A minibinder against alkylmercury lyase

The target is alkylmercury lyase from Microbacteriaceae: MQIEVLHIDECPNLEDAMASLAEVLEELSLGHILITSTLIRSPAEAAKHRFAGSPTVLIEGLDAVPGTEPTSNLACRIYRDGQKIAGSPDKDSLRKAIQAHLRANNSE

The starting design is a helical minibinder of 76 residues: SPSEEERRREKLFKALKNILANLRSEEAKYTRSELERFKEEVEEIFEEVDFDEEQKAVVKELLSVIEEQMKRLDEQ

Backbone model:
Amino acid sequence: MQIEVLHIDECPNLEDAMASLAEVLEELSLGHILITSTLIRSPAEAAKHRFAGSPTVLIEGLDAVPGTEPTSNLACRIYRDGQKIAGSPDKDSLRKAIQAHLRANNSE
Amino acid sequence: SPSEEERRREKLFKALKNILANLRSEEAKYTRSELERFKEEVEEIFEEVDFDEEQKAVVKELLSVIEEQMKRLDEQ
């Protein structure tokens, strides 16, 4: 399972996204999974990486929190997680996305 | 906790300031759909988040810039 976080320079919400992912992985006994961070420096890089604003979390190349279209603009992203609005995805959304990929991998 | 909520609010505000700066960039190319989504998100944030008066002024400026850019697209 590949997990990648796409971000822009000096993203104020990168640390929270990384911390939430790490906590969810540990809770699921997946603490050995590497989280890769990728700095997006140009519109061309954004277009190549399915970037949808900083931070974007990709699980197996798919946006963990769908509903935001990819963009070439190097801007921060707003997340809505039911009761809270934030600059990074909440743990429940990340957990659901990771668990969905685990189920997909088990169905051959 | 109140300090955790305050920290989250400040990081959200920084994200909104980043979006404002990006909207003003001559290199930015936002679609009408993206601007409409931003408008809706920022309006909800303004209603739900207890920003201080200085922060509220910045958020109101952000809404104004979004609407201005939507008007420019409509005039093309």
């Amino acid at each position: 399972m590949q997990i990648e976080v796409l971000h822009i320079d000096e993203c104020p919400n990168l640390e929270d996204a990384m911390a939430s992912l790490a906590e969810v992985l540990e809770e699921l006994s997946l603490g050995h999974i590497l989280i890769t961070s990728t700095l997006i420096r140009s519109p061309a890089e954004a277009a190549k990486h399915r970037f949808a604003g900083s931070p974007t979390v990709l699980i197996e190349g798919l946006d963990a929190v769908p509903g935001t279209e990819p963009t070439s603009n190097l801007a921060c992203r707003i997340y809505r997680d039911g009761q809270k609005i934030a600059g990074s995805p909440d743990k429940d959304s990340l957990r659901k996305a990771i668990q969905a990929h685990l189920r997909a991998n088990n169905s051959e | 906790s109140p300090s955790e909520e305050e920290r989250r609010r400040e990081k959200l505000f920084k994200a909104l300031k980043n979006i404002l700066a990006n909207l003003r960039s001559e290199e930015a190319k936002y679609t009408r759909s993206e601007l409409e989504r931003f408008k809706e998100e920022v309006e909800e944030i303004f209603e739900e988040v207890d920003f201080d008066e200085e922060q509220k002024a910045v958020v109101k400026e952000l809404l104004s810039v979004i609407e201005e850019q939507m008007k420019r697209l409509d005039e093309q």

The site consists mostly of loops. Target residues A75, C76, I78, I85 and A86 offer a nonpolar surface, bordered by polar N73 and charged D16, R80 and K84. The binder meets it with helices 1 and 2 and the loop between them. All structures and binding effects described here, however plausible, are computed and not measured. Each step alters the incumbent, the best design so far, and its swaps are kept only if they improve on it.

Step 1. Due to A15W, the predicted interaction is severely undermined. In helix 1 of the binder, A15 rests its methyl group against target C76. The tryptophan variant has no reliable placement on the target, which suggests that the space is too tight for an indole ring.

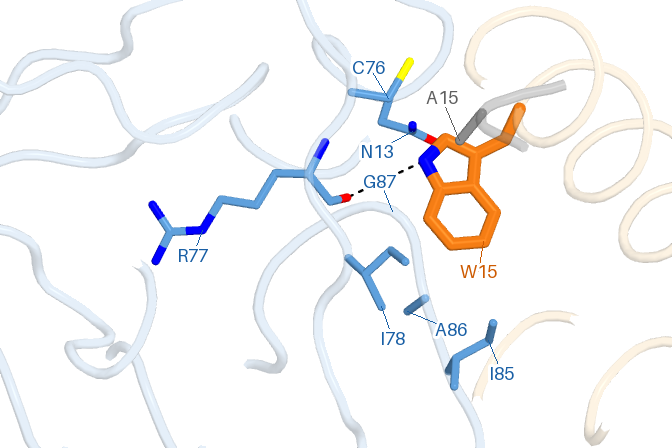
A15W near target C76 and I78, with the old side chain gray, the new one orange and target residues blue. Throughout, dashed lines are the polar contacts of just the one model drawn; a bond that most other predictions lack is treated as absent in the text.

Step 2. If D74A were made, predicted binding would be essentially untouched. This position in helix 3 makes no lasting contact with the target as either aspartate or alanine, so its charge appears to matter little. The swap is not kept.

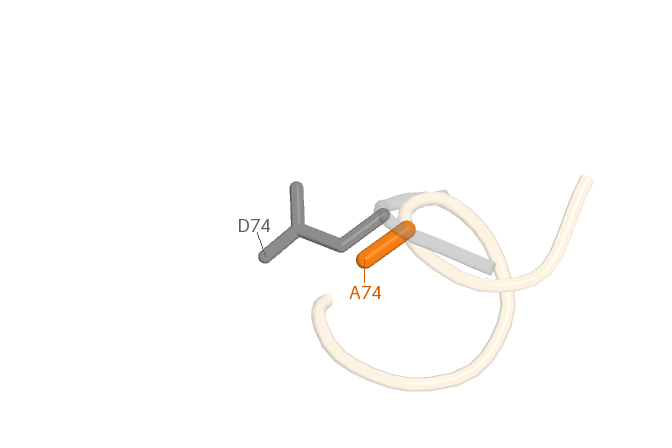
D74A, with no target residue near enough to be drawn.

Step 3. As a variant of the incumbent, L12D/I45M is predicted to be a far weaker binder. Binder L12 lies against target I85 and A86, while I45, in helix 2, meets target I78 and I85. No dependable complex emerges after the swaps. Burying a carboxylate in this nonpolar patch is probably costly, though the methionine may contribute.

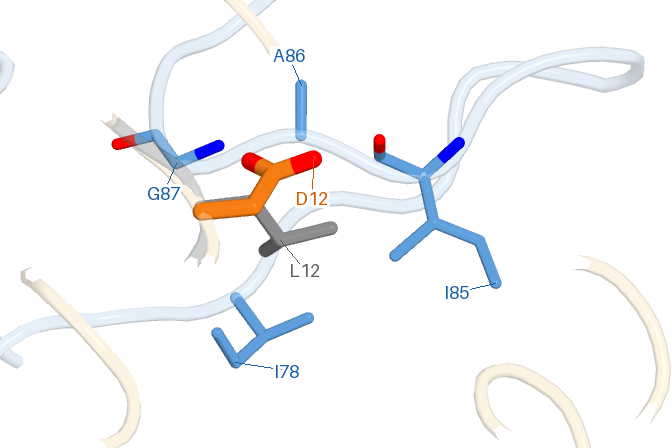
L12D, overlaid on the earlier pose, near target I85 and A86.

Step 4. Due to L12M/A28L, the modelled interaction is greatly weakened, and the binder's position becomes uncertain. Methionine is nonpolar but may fit target I85 and A86 less well than branched leucine. Binder A28, in the loop, only grazes target N73, and enlarging it could also do harm.

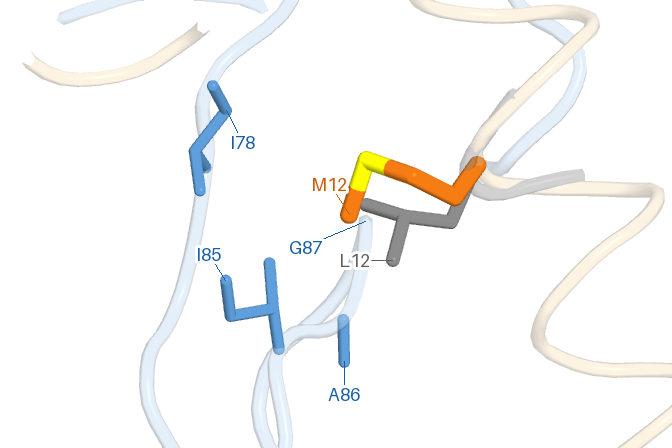
L12M beside target I78, I85 and A86.

Step 5. If K11Y/E44Q were made, binding would be expected to suffer. Binder K11 forms a salt bridge with target D16, and binder E44 forms one with target R80 while touching I85. Both replacements are neutral, and the variant finds no clear placement, plausibly because it lacks these charge pairs.

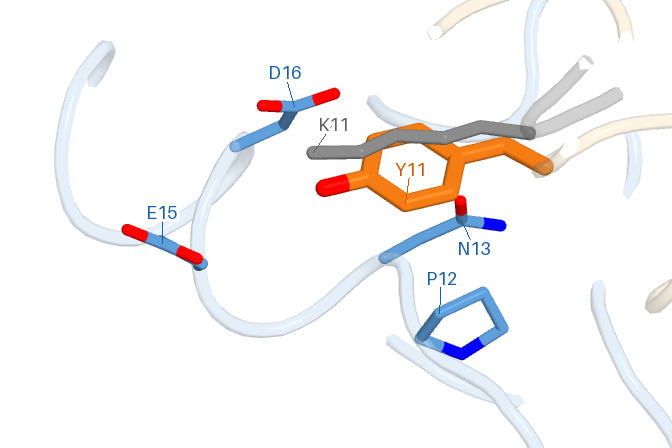
K11Y near target P12, N13 and D16.

Step 6. As a variant of the incumbent, L16Q is a much weaker binder in the prediction. Binder L16 only brushes target I78, so direct contacts hardly explain why a defined complex is lost. The leucine may instead support the packing of the binder's own helices, a role that polar glutamine would fill poorly.

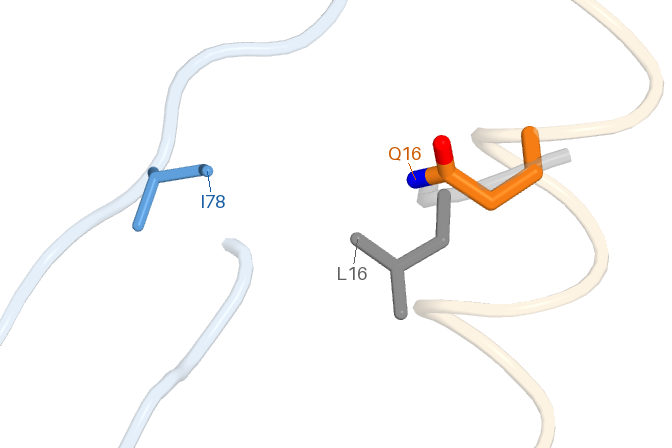
L16Q beside target I78.

Step 7. Due to R8Q/E34L, the computed interaction is badly undermined, leaving no trustworthy arrangement. Glutamine removes the positive charge of binder R8 near target K84, which might seem helpful, but leucine cannot keep the hydrogen bond from binder E34 to target T71. The two effects cannot be separated.

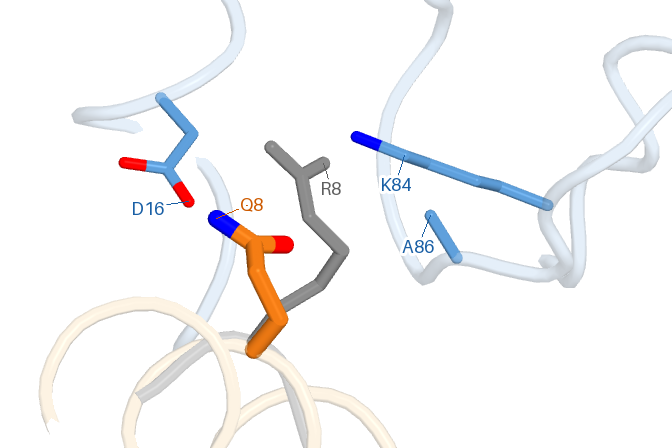
R8Q, overlaid on the earlier pose, near target D16, K84 and A86.

Step 8. If E34N/I45K were made, predicted binding would be heavily compromised. Asparagine may be too short to reach target T71, and lysine brings a charge to where binder I45 covers target I78 and I85. Both are inferences from the old contacts, since the variant cannot be placed with confidence.

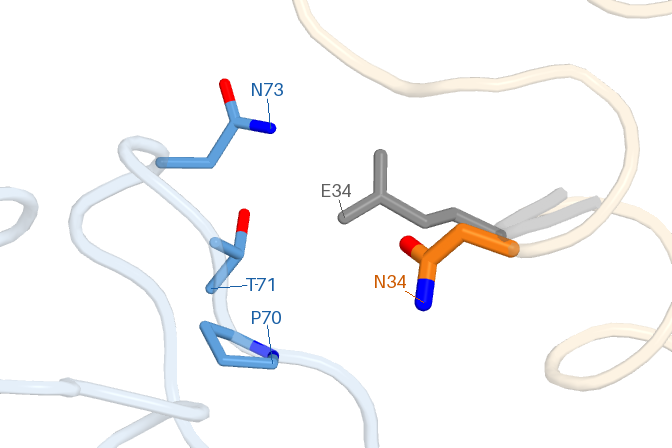
E34N, overlaid on the earlier pose, near target P70, T71 and N73.

Step 9. As a variant of the incumbent, K14R is predicted to bind about equally well. Lysine and arginine both lean on target P12 from helix 1, and either long side chain seems adequate against the proline ring. K14 stays.

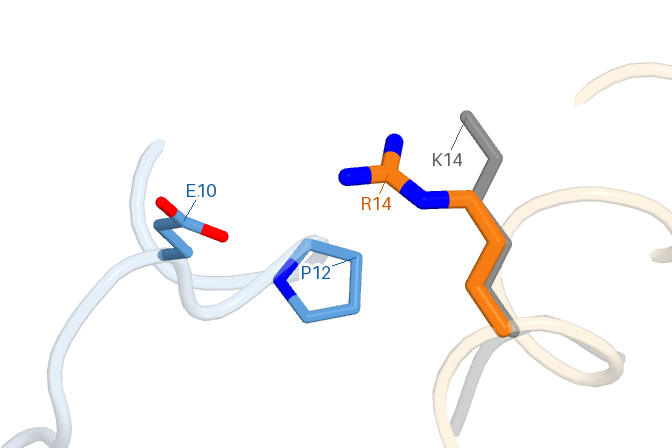
K14R beside target E10 and P12.

Step 10. Due to N18Y, the interaction is predicted to weaken sharply. Binder N18 lies against target C76 and hydrogen-bonds to its backbone. A bulky phenol probably cannot reproduce the geometry of that compact amide, and no convincing complex remains.

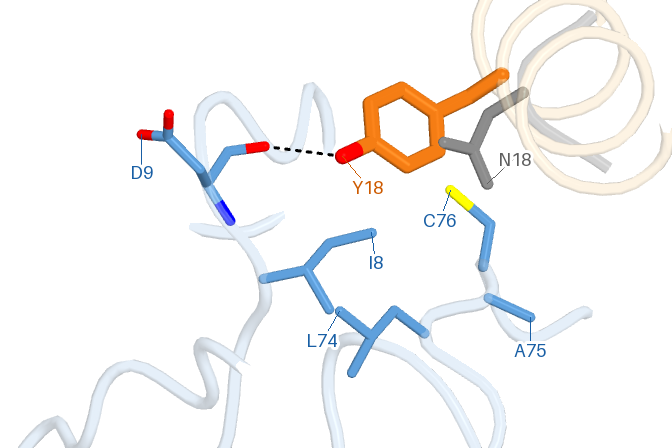
N18Y near target L74, A75 and C76.

Step 11. If A15Y/A28H were made, predicted binding strength would be little changed, but the binder would sit differently. In place of the old contacts with target C76 and N73, binder Y15 touches target A22 and I35 and hydrogen-bonds to the backbone of I33 and I35, while binder H28 meets target H32. As in step 1, a large ring at position 15 seems incompatible with the original fit. The starting design remains the incumbent.

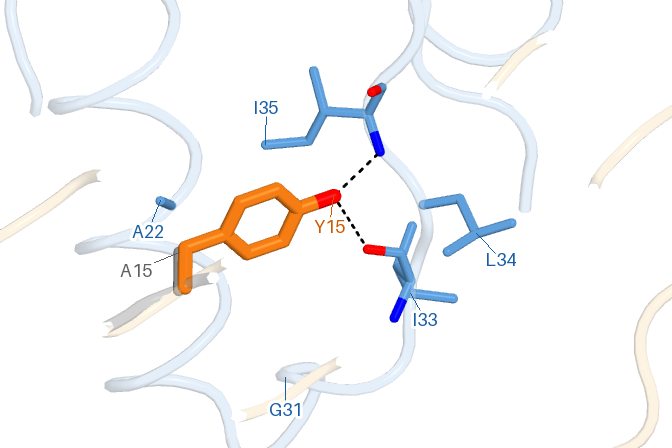
A15Y near target A22, I33 and I35, with the earlier binder overlaid on the variant's pose.

Step 12. As a variant of the incumbent, A28G/K29R is computed to be a far weaker binder, with no settled position. Binder K29 hydrogen-bonds to target N73 through its backbone, which arginine could also do, so the contacts give no clear explanation. Glycine may loosen the loop that presents this bond.

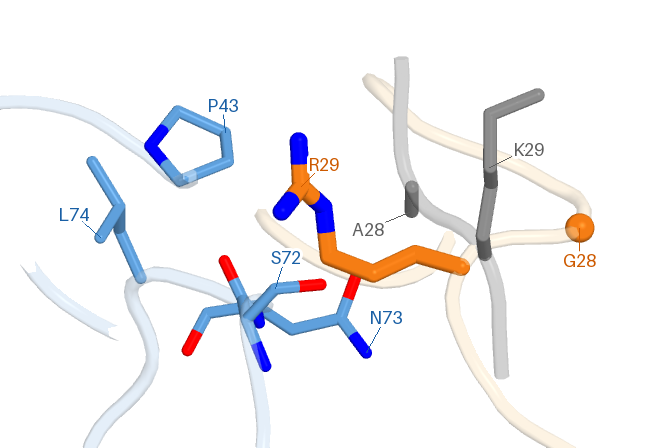
A28G/K29R, overlaid on the earlier pose, near target P43 and N73.

Step 13. Due to R8Y/L16K, the modelled interaction is strongly undermined, and the complex is poorly defined. Tyrosine removes a like charge near target K84, while lysine adds a charge close to target I78. Together with step 6, this suggests that binder position 16 needs a nonpolar residue, although R8Y may share the blame.

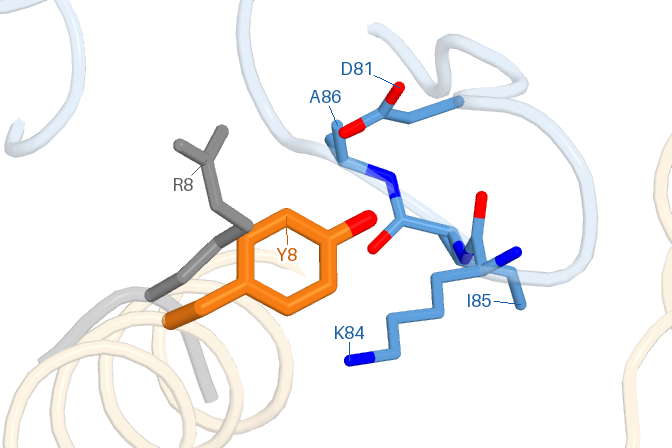
R8Y near target K84, I85 and A86.

Step 14. If A15S/E40D were made, predicted binding would be greatly improved. Binder S15 keeps the contact with target C76 and adds a hydrogen bond to target N13, apparently being small enough to fit where the rings do not. In helix 2, E40 has no steady partner, whereas D40 hydrogen-bonds through its backbone to target R80. Neither swap is tested alone, and both pass into the new incumbent.

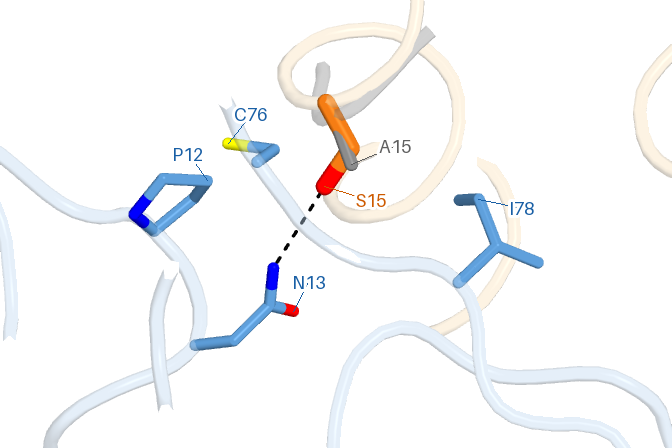
A15S near target N13, C76 and I78.

Step 15. As a variant of this incumbent, N22T/E44D is predicted to be a stronger binder. In helix 1, T22 preserves the hydrogen bond to the backbone of target L74 and the contact with A75. Binder D44 retains the salt bridge with target R80 but leaves target I85, which binder E48 now touches, and the bond from binder D40 to R80 disappears. Shorter side chains may let the helices settle closer. Both swaps are carried forward.

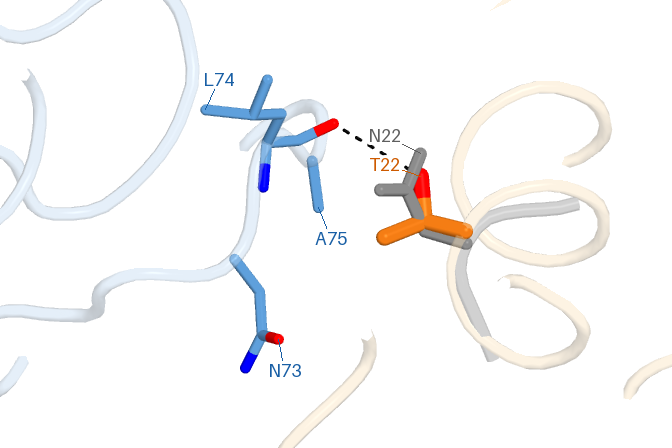
N22T beside target N73, L74 and A75.

Step 16. Due to T22S, the predicted interaction is reinforced. Serine, like threonine, bonds to the backbone of target L74 and rests against A75, so the contacts do not explain the gain. Losing a methyl group may ease the hydroxyl's approach to the target loop. The swap is kept.

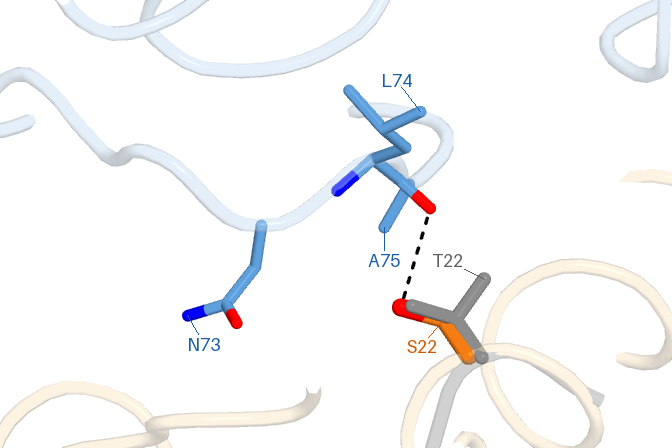
T22S beside target N73, L74 and A75.

The best design carries A15S/N22S/E40D/E44D and is predicted to bind far better than the start, with a confidently modelled interface: SPSEEERRREKLFKSLKNILASLRSEEAKYTRSELERFKDEVEDIFEEVDFDEEQKAVVKELLSVIEEQMKRLDEQ

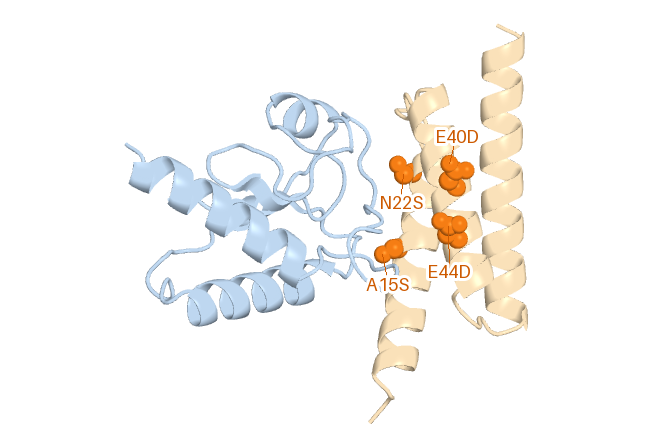
The final complex, with the target pale blue, the binder pale orange and side chains that differ from the start as orange spheres.

The predictions favor compact polar side chains where helix 1 meets the target: serine at binder position 15 to bond with target N13, and asparagine at 18 and serine at 22 to bond with the backbone of target C76 and L74. Beside these, nonpolar binder residues L12, I19 and I45 cover the patch formed by target C76, I78, I85 and A86, and leucine is favored at binder position 16 despite its slight contact.

Around this center, the favored design pairs opposite charges: binder R7 and K11 with target D16, binder D44 with target R80, and binder E5 with target K84. It also retains the hydrogen bonds from binder E34 to target T71 and from the binder's loop backbone to target N73. The predictions argue against large rings at binder positions 15 and 18 for this site, and against polar residues at 16. With less certainty, because the swaps come in pairs, they also disfavor charges at 12 and 45, neutralized salt bridges and glycine at 28.